# An antibody Fv against an archaeal MJ1316 domain

The Fv covered a surface of helices, strands and connecting loops, where aromatic and small hydrophobic side chains lay among arginines and acidic residues. This surface belonged to the MJ1316 RNA cyclic group end recognition domain-containing protein from Pyrodictiaceae, of which the sequence here may be a single domain. All structures and binding effects were computed, and none was measured.

Target: MPGRRGEIHEAVARFFHTSSTGYIVIAERGTATGVKRIPRERIARVTRSHLVLEDGTVIPLHRVIAIEDGEGGTIWQRYKSSKDGEREA

Starting Fv: VH: QVQLVQSGAEVKKPGSSVKVSCRASGGSSSDFRISWVRQAPGQGLEWMGGIVIIHGTTHYAQKFQGRVTITADASTSTAYMELSSLRSEDTAVYYCARLTLVKDPRTLDHDYGMAYWGQGTLVTVSS VL: AIRMTQSPSSVSASVGDRVTITCRASQSIDNAVAWYQQKPGKAPKLLIYSASNLQSGVPSRFSGSGSGTDFTLTISSLQPEDFATYYCQQTPIGLYTFGPGTKVDIK

Antibody residues carry the prefix HC (heavy chain) or LC (light chain) and are numbered sequentially along each chain; residues without a prefix are the target's. Each round made paired mutations in the parent sequence, the best design up to that point, and was compared with it.

## The edges of the site and the CDR-H3 contacts

Round 1 combined HC S30I in CDR-H1 with HC L108Y in CDR-H3 and ranked about level with the parent sequence. HC Ser30 had only grazed Ser20, whereas the larger isoleucine lay against Thr18, Ser19 and Ser20. HC Leu108 had rested on His9 and Arg48, with a backbone hydrogen bond to His9; tyrosine kept only the packing on His9. The changes may have offset each other, and neither was retained.

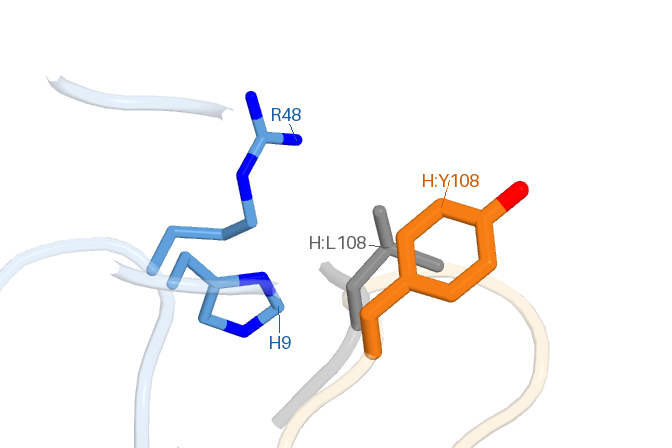
HC L108Y beside His9 and Arg48, with the old side chain gray, the new one orange and target residues blue. In every panel, a dashed line is a polar contact in that particular model; the text counts only contacts that most of the models share.

In round 2, HC D109E and HC Y112F, both in CDR-H3, gave a predicted loss and were dropped. HC Asp109 had formed a salt bridge with Arg45 and touched Thr47, while HC Tyr112 had lain against Phe16 and Ala44 and hydrogen-bonded to Arg40. The variant could not be placed reliably on the target. Although conservative, the mutations lengthened the acid and removed the tyrosine hydroxyl, either of which could have disturbed a bond to arginine.

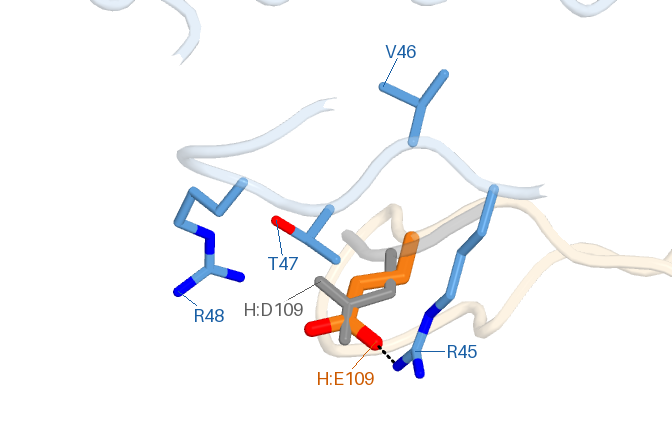
HC D109E with Arg45, Val46, Thr47 and Arg48.

Round 3 paired HC R33P in CDR-H1 with LC I93V in CDR-L3, and the result ranked worse. HC Arg33 had stood near the like charge of Arg40, and LC Ile93 had leaned on Gly56. No dependable binding mode emerged. Proline may have strained the backbone, or the shorter valine may have fallen short of the target. The parent sequence stayed.

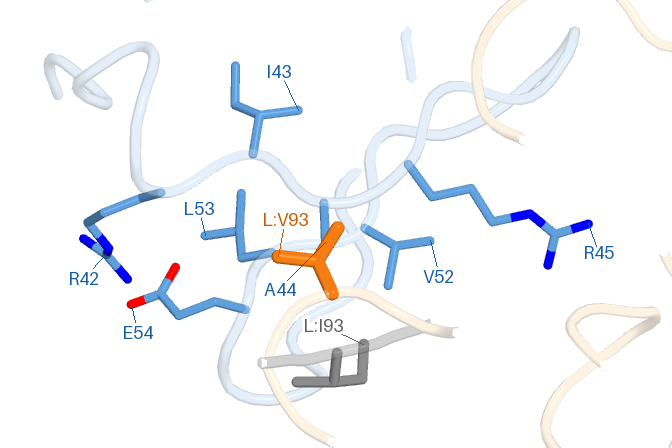
LC I93V near Ala44, Val52 and Glu54, with the variant laid onto the earlier design's pose.

HC I54T in CDR-H2 and HC L108F, tried in round 4, were predicted to be harmless but brought no gain, and were not kept. HC Ile54 had merely brushed Ser20, and threonine made no lasting contact. HC Phe108 preserved the backbone bond to His9 and the packing on Arg48, but not the packing on His9. As in round 1, an aromatic ring covered only part of what leucine had.

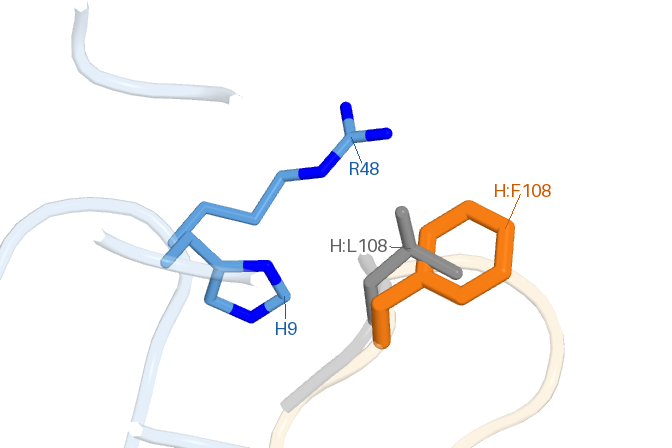
HC L108F beside His9 and Arg48.

Round 5 introduced HC R33E and, in CDR-H2, HC H59R, which together made a poorer predicted binder. On charge alone both looked favorable: glutamate replaced the arginine near Arg40, and arginine replaced a histidine resting on Glu54. Yet the modelled complex was too uncertain to show new contacts, leaving the loss unexplained. Both mutations were discarded.

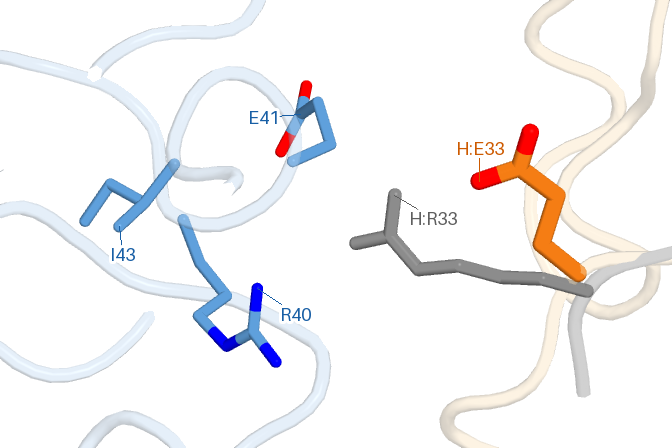
HC R33E near Arg40, Glu41 and Ile43, with the variant superposed on the earlier design's pose.

## The Arg45 strand and its surroundings

In round 6, HC D109H with LC N31Y in CDR-L1 was predicted to diminish binding, and the pair was set aside. Both original residues had engaged Arg45, HC Asp109 through its salt bridge and LC Asn31 through a hydrogen bond. The variant's position on the target was unresolved. Histidine lacks the negative charge and tyrosine is much bulkier than asparagine, so polar support for Arg45 probably suffered.

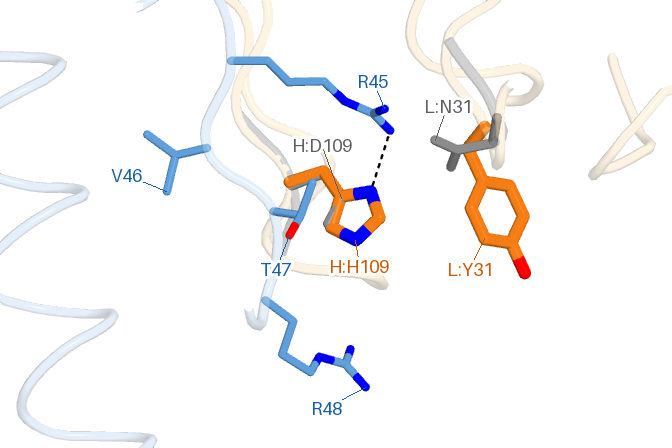
HC D109H and LC N31Y with Arg45, Val46, Thr47 and Arg48.

Round 7 combined HC D111F in CDR-H3 with LC I93H and produced a large predicted gain. HC Asp111 had both packed against Arg45 and formed a salt bridge with it; phenylalanine kept only the packing. LC His93 lightly touched Val52 and Gly56, where isoleucine had sat against Gly56. An aromatic face can cover an arginine without the cost of stripping water from a carboxylate, which may have helped, although neither mutation was tested alone. Both entered the parent sequence.

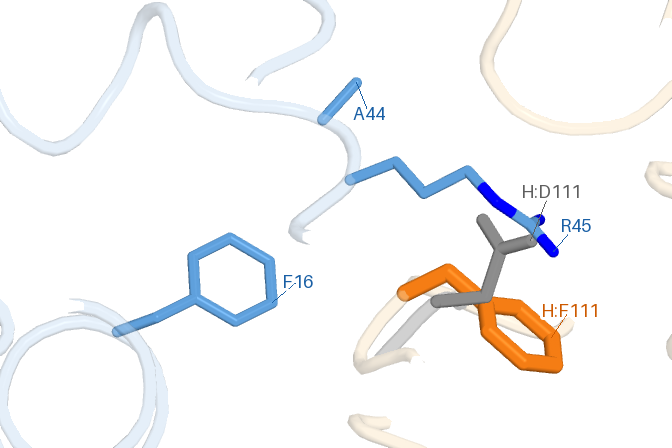
HC D111F with Phe16, Ala44 and Arg45.

HC H110Y in CDR-H3 and LC P92F in CDR-L3 followed in round 8, and the variant ranked far better. In the parent sequence, HC His110 had lain on Ala13 and Phe16 and shared a main-chain hydrogen bond with Val46. Tyrosine preserved these contacts and also reached His17. LC Pro92 had touched Ala44, whereas phenylalanine settled on Val52 and Val58, a nonpolar patch suited to its ring.

Nearby, LC Thr91 gained backbone and side-chain hydrogen bonds to Arg45, and the LC Leu95 backbone paired with that of Glu54. The bonds from HC Leu108 to His9 and from LC Asn31 to Arg45 disappeared. Fuller hydrophobic coverage and a reseated CDR-L3 plausibly outweighed those losses, and both mutations were carried forward.

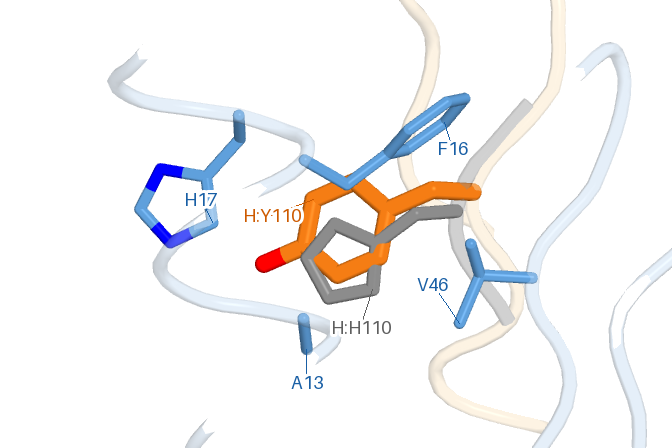
HC H110Y with Ala13, Phe16, His17 and Val46.

Round 9 tested HC D109Q with HC F111M, which ranked far worse and was abandoned. Glutamine removed the charge behind the HC Asp109 salt bridge to Arg45, and flexible methionine replaced the ring lying on that same arginine. No trustworthy complex was obtained. Every variant that replaced HC Asp109 had fared worse, suggesting a need for a short acid, though each carried a second mutation.

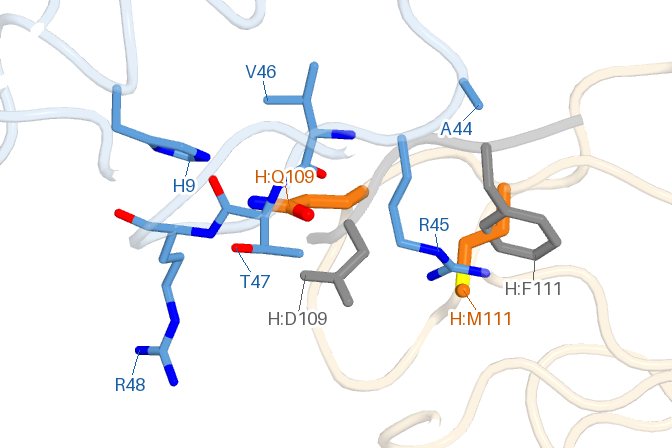
HC D109Q and HC F111M near Arg45, Thr47 and Arg48, with the variant laid onto the earlier design's pose.

In round 10, HC K103Y and HC G113I, both in CDR-H3, were predicted to boost binding and joined the parent sequence. Neither position made a persistent contact with the target before or after. HC Leu108, however, regained its backbone hydrogen bond and packing with His9. The mutations may have steadied the loop, for example by replacing a flexible glycine, but direct contacts did not explain the gain.

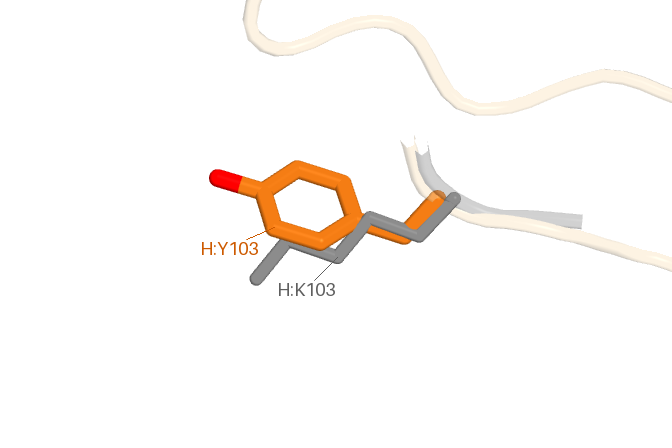
HC K103Y, with no target residue close enough to be drawn.

## CDR-H2, CDR-L3 and the Glu54 loop

Round 11 paired HC T57L in CDR-H2 with HC F111L, a combination predicted to be harmful. HC Leu57 lay on Glu41 and Arg42 as threonine had, and HC Leu111 still touched Arg45. However, LC Thr91 lost its hydrogen bonds to Arg45, and HC His59 left Glu54. LC Asp30 gained packing and a salt bridge with Arg45, and LC His93 met Asp55, evidently without compensating. The parent sequence was unchanged.

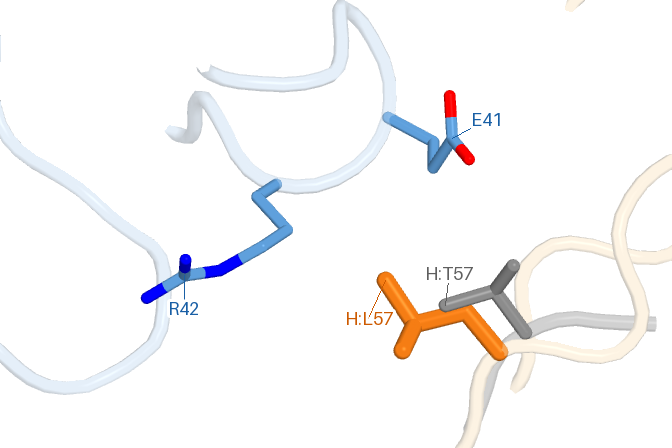
HC T57L beside Glu41 and Arg42.

HC T58A in CDR-H2 and LC H93N made little predicted difference in round 12 and were not adopted. The HC Thr58 backbone had hydrogen-bonded to Arg42, while alanine held no stable contact. LC Asn93 rested on Gly56, as histidine did in the parent sequence. HC His59 gained a hydrogen bond to Glu54, but the salt bridge from HC Asp31 to Arg40 and the main-chain bond from LC Leu95 to Glu54 were lost, apparently at little net cost.

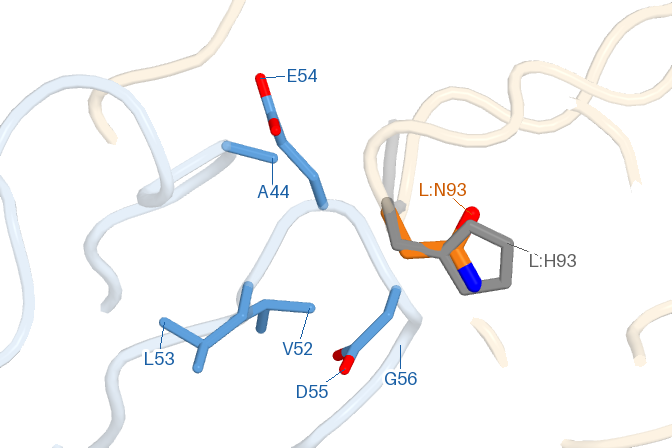
LC H93N near Val52, Glu54, Asp55 and Gly56.

Round 13 combined HC F111L with LC G94M in CDR-L3 and ranked worse, so neither was kept. Methionine preserved the glycine's main-chain bond to Glu54 and added packing on Ala44 and Glu54, but LC Leu95 lost its bond there. HC Leu111 stayed on Arg45. As in round 11, LC Asp30 paired with Arg45 and LC His93 reached Asp55, while the LC Thr91 bonds vanished. This recurrence suggested that the HC Phe111 ring helped orient Arg45 toward LC Thr91.

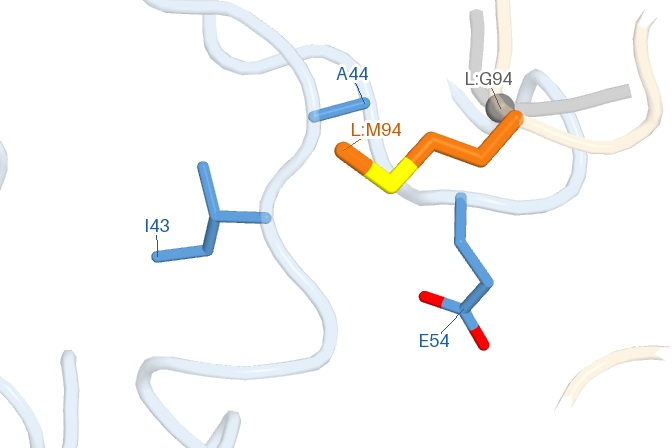
LC G94M with Ile43, Ala44 and Glu54.

## CDR-H3 and CDR-L3 on either side of Ala44

In round 14, HC T107V and HC Y112N, both in CDR-H3, caused a large predicted loss and were rejected. HC position 107 only skimmed Arg48 with either side chain. HC Asn112 scarcely reached Ala44, giving up the tyrosine's packing on Phe16 and hydrogen bond to Arg40, which seemed the likelier cause. HC Asp109 also left Thr47, and LC Thr91 released Arg45. New contacts from HC Leu108 to Arg48, and from LC Asp30 and LC Phe92 to Arg45, did not make up the difference.

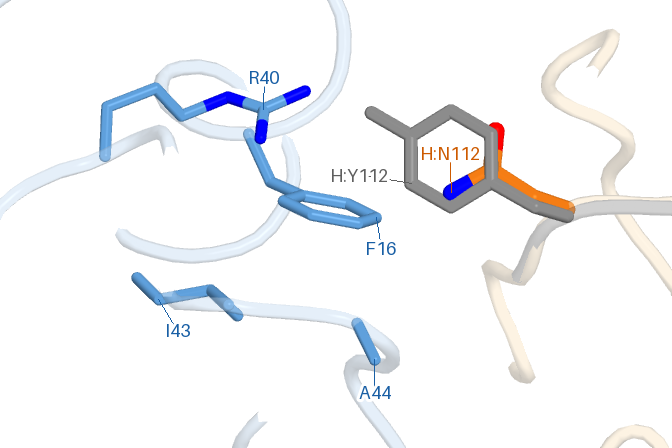
HC Y112N with Phe16, Arg40, Ile43 and Ala44.

Round 15 restored the starting light chain through LC F92P and LC H93I, yielding a much poorer predicted binder. LC Phe92 had covered Val52 and Val58 and made a backbone hydrogen bond to Arg45; proline touched only Ala44. LC Ile93 lay on Arg45 instead of Gly56. The LC Thr91 bonds to Arg45 and the packing of HC His55 on Thr21 were also lost. The earlier CDR-L3 mutations therefore mattered as a pair, and both stayed in the parent sequence.

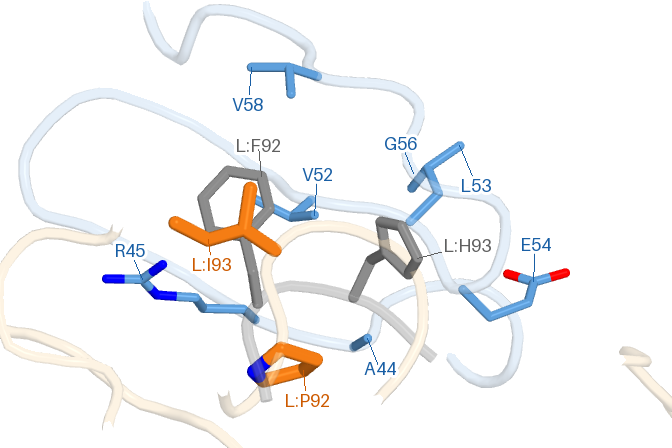
LC F92P and LC H93I with Ala44, Arg45, Val52, Gly56 and Val58.

HC L108G with LC H93N ranked about the same in round 16 and was not taken up. Glycine gave up the leucine's packing and backbone bond, making only glancing contact with His9, Val46 and Arg48, while the HC Thr107 backbone gained a hydrogen bond to Arg48. LC Asn93 again sat on Gly56, and LC Leu95 again lost its bond to Glu54. Both mutated positions appeared tolerant of these changes.

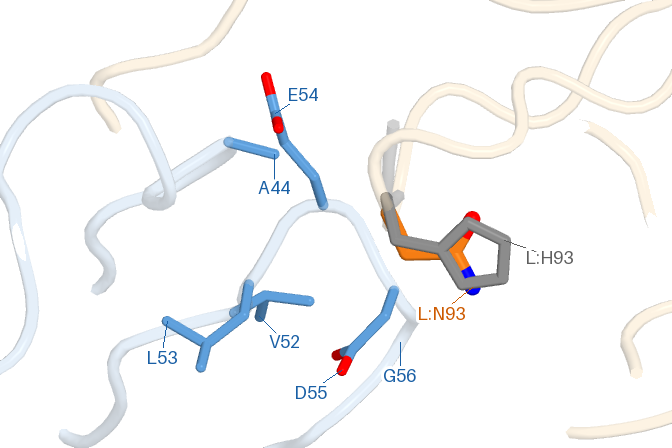
LC H93N beside Val52, Glu54, Asp55 and Gly56.

## The complete interface

The best design was the parent sequence established in round 10, carrying HC K103Y, H110Y, D111F and G113I with LC P92F and I93H. It ranked far better than the starting Fv, and its interface was predicted with confidence.

Final Fv: VH: QVQLVQSGAEVKKPGSSVKVSCRASGGSSSDFRISWVRQAPGQGLEWMGGIVIIHGTTHYAQKFQGRVTITADASTSTAYMELSSLRSEDTAVYYCARLTLVYDPRTLDYFYIMAYWGQGTLVTVSS VL: AIRMTQSPSSVSASVGDRVTITCRASQSIDNAVAWYQQKPGKAPKLLIYSASNLQSGVPSRFSGSGSGTDFTLTISSLQPEDFATYYCQQTFHGLYTFGPGTKVDIK

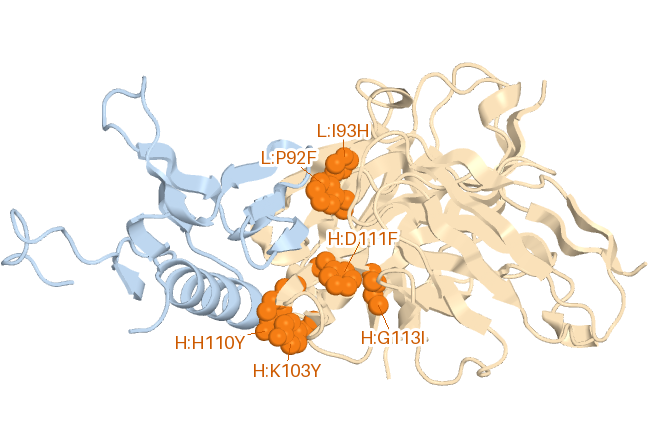
The whole final complex, with the target pale blue, the Fv pale orange and side chains that differ from the start as orange spheres.

Although all evidence came from paired mutations, the predictions favored aromatic coverage supported by well-placed polar bonds. Arg45 was central, best served by a short acid at HC 109, a phenylalanine ring at HC 111 and hydrogen bonds from LC Thr91. The helical face around Phe16 suited tyrosine at HC 110 and at HC 112, where the side chain also bonded to Arg40. Val52 and Val58 suited phenylalanine at LC 92, with histidine or asparagine at LC 93 over Gly56. Main-chain bonds to Val46 and Glu54 completed this core, and HC Tyr103 with HC Ile113 seemed to help indirectly.

The predictions disfavored replacing HC Asp109, putting an aliphatic side chain at HC 111, stripping HC 112 of its hydroxyl or ring, and returning LC 92 and 93 to proline and isoleucine. Variants that replaced HC Arg33 also ranked worse, despite its nearness to Arg40, so charge matching alone was a poor guide. The changes tried at HC 30, 54, 58 and 108 offered little predicted benefit or harm.